# A two-helix minibinder against a Sesamum latifolium Gag-pol polyprotein

The binder covers a long, mostly helical surface of the target, where charged side chains alternate with hydrophobic patches and stretches of loop. The target sequence, from the Gag-pol polyprotein of Sesamum latifolium, may represent a single domain.

Target: MKEVYAIPDRHTRYVATKEFFRTKMTEGTSVQEHGVKMLSLVEKLEDLKAGFNNDTYVNVILQSLPPSFDPFIVNFNMNGLEKSINELINMLVQYEAMIKKPVSSVLVGEVSTSKAKGKSVRR

Starting binder, 66 residues: DEEDEEEAEELDELLDGFEKDMMKRPQRQRKYFLADGKGGEKMFNEYLKRKMRLWKDIKKEMKANQ

All structures and outcomes here are computed, with nothing measured in a lab. Each variant is compared with its parent, the best design so far. Swaps are always in the binder.

## The middle of the first helix

Gln29Leu replaces a glutamine that hydrogen-bonds to target Asp70 and rests against both it and Val74. The variant comes out behind in the prediction. Leucine keeps the packing but cannot form the hydrogen bond, which probably accounts for the loss.

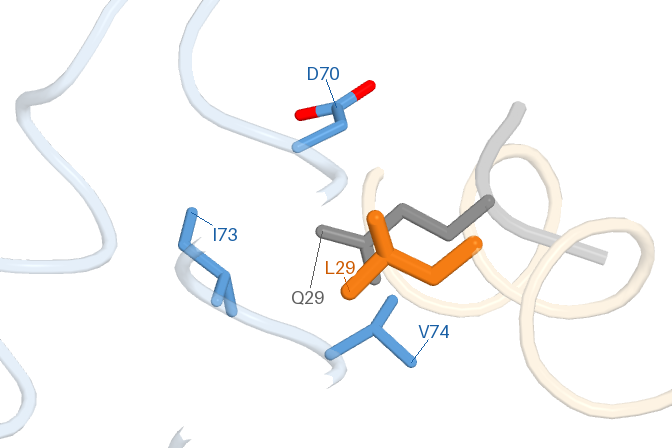
Gln29Leu beside target Asp70, Ile73 and Val74, with the old side chain gray, the new one orange and target residues blue. In every panel, a dashed line is a polar contact in that particular model; the text goes by what most predictions agree on, which may be fewer bonds.

The next variant combines Gln29Leu with Phe18Trp and Glu61Arg. Phe18 lies against target Phe21, Val60 and Gln63, while Glu61 hydrogen-bonds to target Asn53 and Thr56. Computed binding goes down. Tryptophan keeps the same neighbors, and arginine bonds to the backbone of target Gly51 instead. Since Gln29Leu is unfavorable alone, neither added swap can be judged.

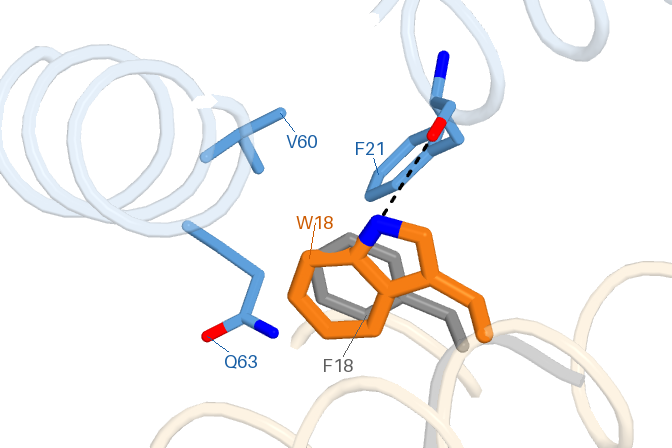
Phe18Trp with target Phe21, Val60 and Gln63.

Glu7Gln, Arg25Met and Lys51Met remove a salt bridge to target Arg10, an extensively bonded arginine, and a lysine that only grazes the target. Arg25 pairs with target Asp70 and hydrogen-bonds to the backbone of Gln63, Leu65 and Pro66. The predicted loss is large, and the model cannot place the binder reliably. Methionine offers none of arginine's polar bonds, making Arg25Met a likely but unisolated cause.

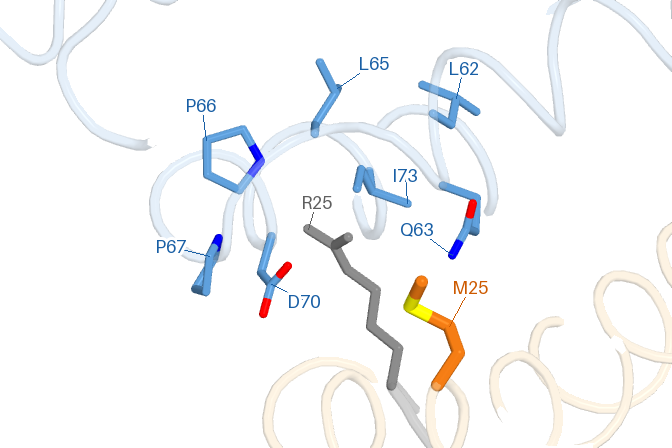
Arg25Met near target Gln63, Leu65, Pro66 and Asp70.

## The binder's ends and the surface around target Phe21

Asp4Ala removes an aspartate that forms a salt bridge with target Arg10. The result is a predicted gain, and this variant becomes the parent. Alanine packs against that arginine, while binder Glu7 picks up target His11 and Tyr14. Alanine's preference for helices may help this end settle against the target.

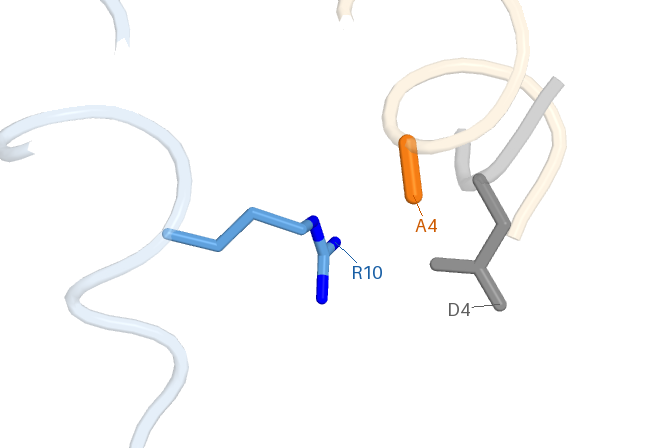
Asp4Ala beside target Arg10, with the old binder laid onto the new pose.

Glu10Tyr, Met62Lys and Asn65Asp change both ends. Glu10 hydrogen-bonds to target Tyr14, Met62 nestles against target Thr17, Phe21 and Phe52, and Asn65 bonds to the target backbone at Ala50 and Gly51. The predicted effect is strongly negative, with no trustworthy placement of the binder. Lysine brings charge into a hydrophobic patch and aspartate lacks asparagine's side-chain donor, so either could contribute.

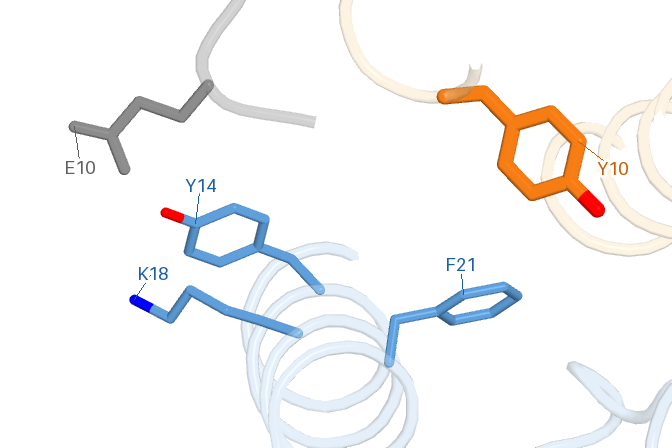
Glu10Tyr near target Tyr14, Lys18 and Phe21, with the variant laid onto the earlier design's pose.

Leu14Ile and Phe18His alter side chains that share target Phe21, with Leu14 also touching target Lys18. They come with Arg50Lys, at an arginine bonded to the backbone of target Asn77. This set falls behind in the prediction. Isoleucine adds contact with target Arg22, histidine keeps phenylalanine's neighbors, and lysine loses the backbone bond. A more polar ring may suit this pocket poorly, though the swaps are not separated here.

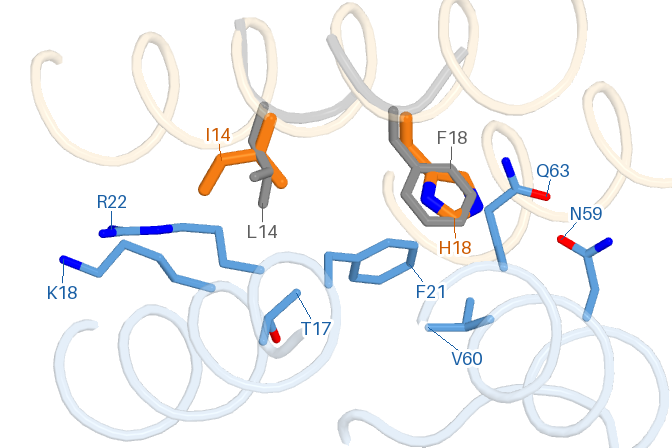
Phe18His and Leu14Ile among target Lys18, Phe21, Arg22, Val60 and Gln63.

Glu5Ala, Glu7Gln and Met62Val come next. Glu5 has no lasting contact, Glu7 touches target His11 and Tyr14, and Met62 touches target Thr17, Phe21 and Phe52. The combination is predicted to be harmless but no improvement, so the parent stays. Glutamine shifts to target Arg10, and valine retains both phenylalanines, suggesting that a smaller hydrophobic residue can serve at 62.

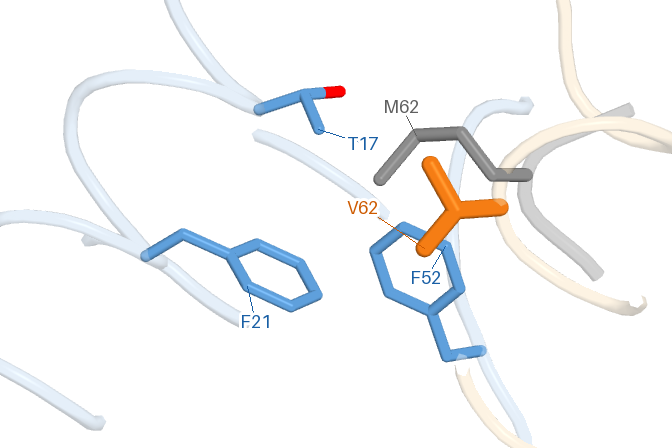
Met62Val with target Thr17, Phe21 and Phe52.

## The second helix and its neighbors on the first

Leu14Trp, Lys51Pro and Glu61Lys replace the leucine against target Lys18 and Phe21, a lysine now hydrogen-bonded to target Asn77, and the glutamate bonded to target Asn53 and Thr56. Computed binding drops sharply. Tryptophan trades target Lys18 for Arg22, the new lysine bonds to the backbone of target Gly51, and proline makes no lasting contact. Proline inside a helix is a natural suspect, though untested alone.

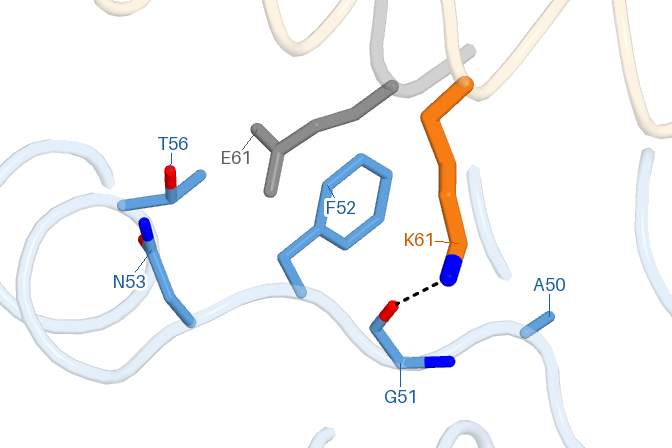
Glu61Lys near target Gly51, Phe52, Asn53 and Thr56.

Phe18His, by itself, changes the ring lying against target Phe21, Val60 and Gln63. It is predicted to be very harmful. Histidine touches the same residues, so the likely problem is the quality of the packing: a smaller, polar ring is a poor partner for phenylalanine and valine. The contacts do not explain why the earlier variant containing this swap loses less.

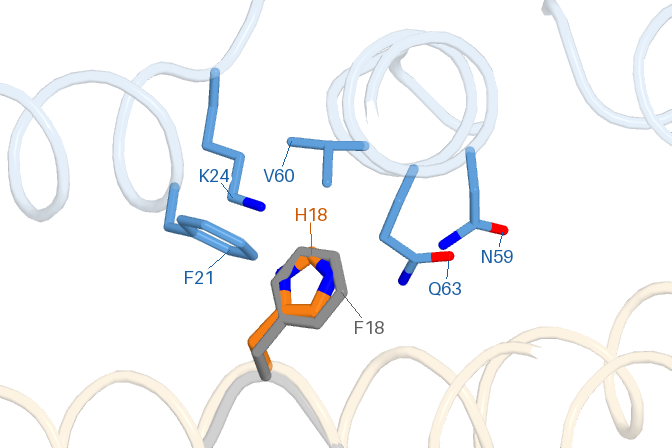
Phe18His with target Phe21, Val60 and Gln63.

Tyr32Leu, Tyr47Trp and Lys51Thr act around one target helix. Tyr32 covers target Asp70, Pro71 and Val74, Tyr47 covers Val74, Asn77 and Met78, and Lys51 bonds to Asn77. The variant comes out far behind in the prediction. Leucine and threonine lose steady contact, and tryptophan holds only target Asn77. Thinner coverage of this helix may be responsible, with no single swap identifiable.

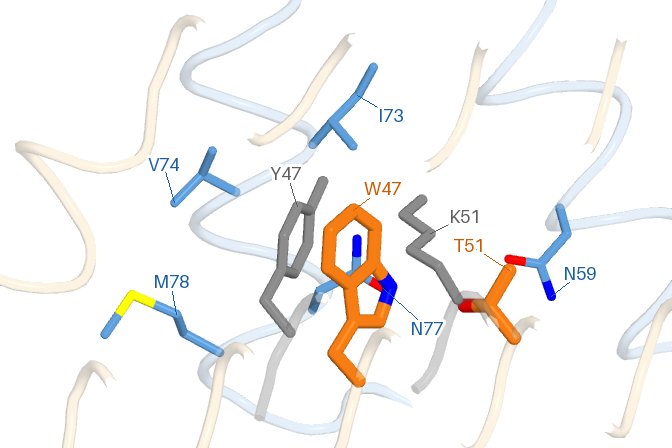
Tyr47Trp and Lys51Thr near target Val74, Asn77 and Met78.

## Target Asp70 and the edges of the interface

Gln29Arg puts a positive charge in place of the glutamine hydrogen-bonded to target Asp70. A large predicted loss follows. The arginine forms a salt bridge with Asp70, but binder Arg25 loses its own, along with its bond to the backbone of target Pro66. The new arginine appears to displace a better-connected one.

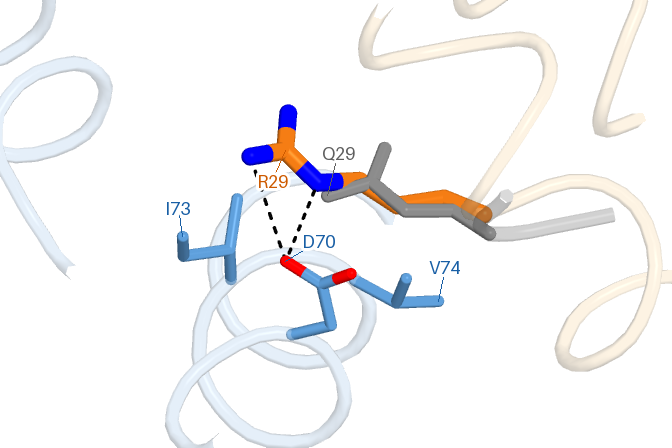
Gln29Arg beside target Asp70, Ile73 and Val74.

Glu7Trp, Phe33Tyr and Met62Phe enlarge side chains at three sites: Glu7 against target His11 and Tyr14, Phe33 against target Val74 and Met78, and Met62 against target Thr17, Phe21 and Phe52. Computed binding falls steeply. Tryptophan and tyrosine keep their neighbors, though the hydrogen bond to target His11 goes, and phenylalanine only brushes target Phe52. A rigid ring may not fit where methionine or valine does.

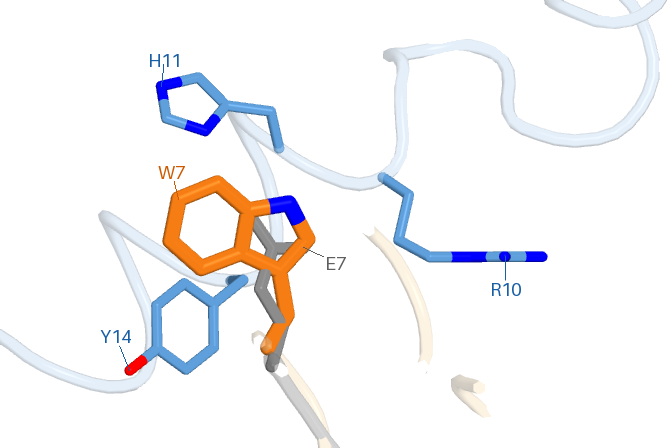
Glu7Trp with target Arg10, His11 and Tyr14.

Ala4Asn, Glu46Asp and Arg50Met change the alanine against target Arg10, a glutamate without steady contact, and the arginine bonded to the backbone of target Asn77. The prediction is essentially unchanged, and the parent is retained. Asparagine scarcely reaches target Arg10, while methionine packs on target Asn77. Arginine's backbone bond there seems dispensable.

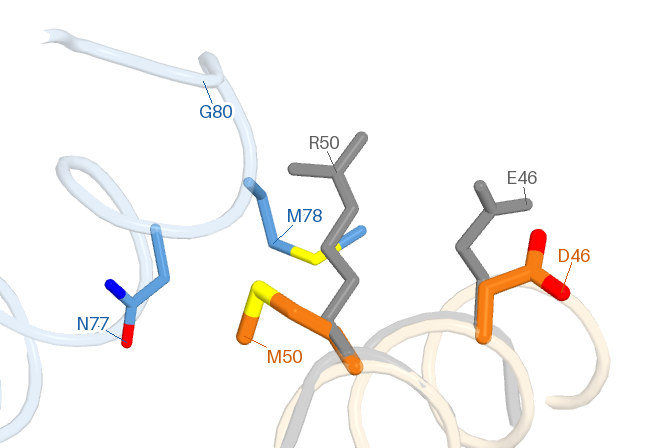
Arg50Met and Glu46Asp near target Asn77, Met78 and Gly80.

## The flanks of the central patch

Leu14Val, Tyr32Leu and Glu61Gln replace the leucine on target Lys18 and Phe21, the tyrosine on target Asp70, Pro71 and Val74, and the glutamate bonded to target Asn53 and Thr56. The predicted effect is positive, and all three swaps pass into the new parent. Valine adds target Arg22, leucine this time keeps tyrosine's partners, and glutamine touches only target Phe52. Binder Leu11, Asp21 and Asp36 gain contacts with target Lys18, Lys24 and Met78, respectively. Smaller side chains may let the first helix seat more closely, but the credit belongs to the set.

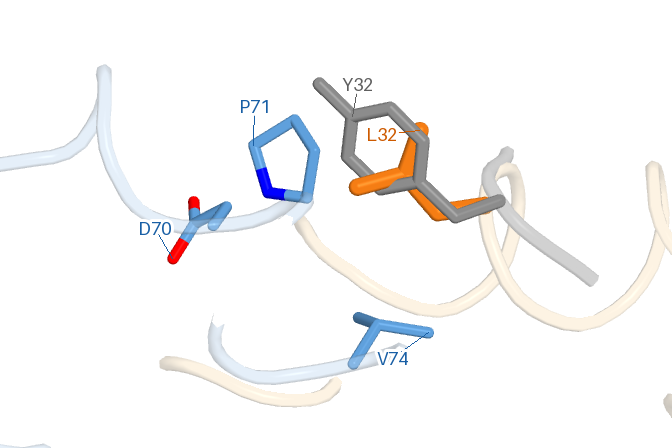
Tyr32Leu with target Asp70, Pro71 and Val74.

Gln29Arg returns on this parent, where the glutamine still hydrogen-bonds to target Asp70. Once more, computed binding goes far down. Arginine again takes the salt bridge from binder Arg25, which loses its bond to target Pro66 and now sits near the like charge of target Lys24. The repeat supports competition between the arginines as the cause.

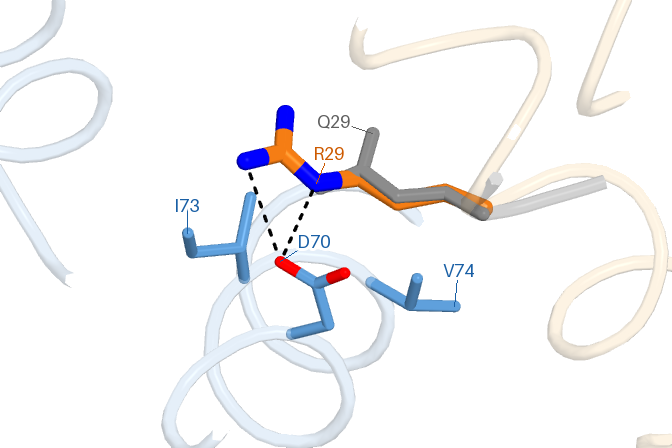
Gln29Arg with target Asp70, Ile73 and Val74.

Val14Tyr puts a ring where valine meets target Lys18, Phe21 and Arg22. The swap is predicted to be harmful. Tyrosine bonds to the backbone of target Arg22 but leaves Lys18, as tryptophan does at this position. Large rings seem to fit this spot less well than valine.

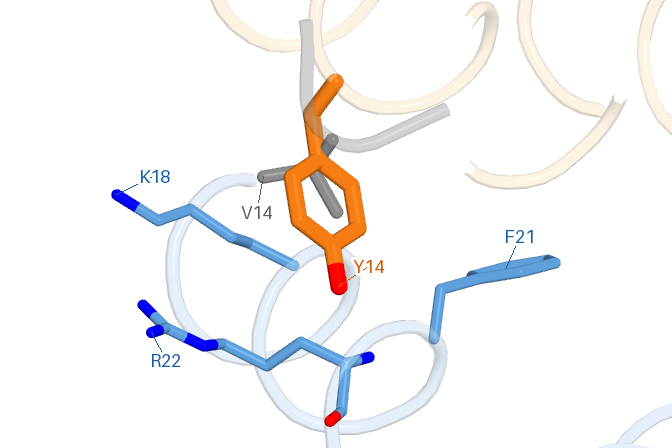
Val14Tyr beside target Lys18, Phe21 and Arg22.

## What the target wants from a binder

The best design carries Asp4Ala, Leu14Val, Tyr32Leu and Glu61Gln. It comes out far ahead of the start in the prediction, with a confidently modelled interface.

Final binder: DEEAEEEAEELDEVLDGFEKDMMKRPQRQRKLFLADGKGGEKMFNEYLKRKMRLWKDIKKQMKANQ

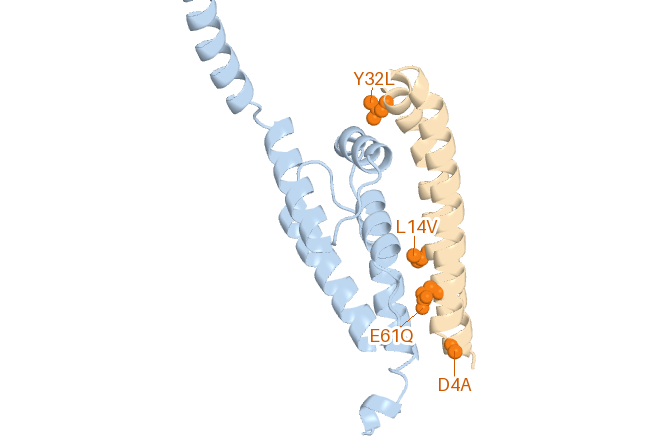
The final complex, with the target pale blue, the binder pale orange and side chains that differ from the start as orange spheres.

The predictions favor a hydrophobic center over target Phe21 and Val60, with phenylalanine at binder position 18 and a compact aliphatic residue at 14. Around target Asp70 they favor a neutral hydrogen-bonding glutamine at 29, which leaves binder Arg25 its salt bridge and backbone bonds. Binder Leu32, Phe33 and Met43 cover the patch formed by target Pro71, Val74 and Met78. At the other end, alanine is preferred to aspartate at binder position 4, methionine or valine suits 62, and binder Asn65 bonds to the target's loop backbone. Positions 5, 46 and 50 look tolerant, and the hydrogen bonds of binder Glu61 appear unnecessary.

The clearest swaps to avoid, each a predicted loss on its own, are histidine at 18, arginine or leucine at 29, and tyrosine at 14. Methionine at 25, replacements of Lys51, and lysine or phenylalanine at 62 appear only in combinations with large predicted losses, so they warrant caution without being individually implicated.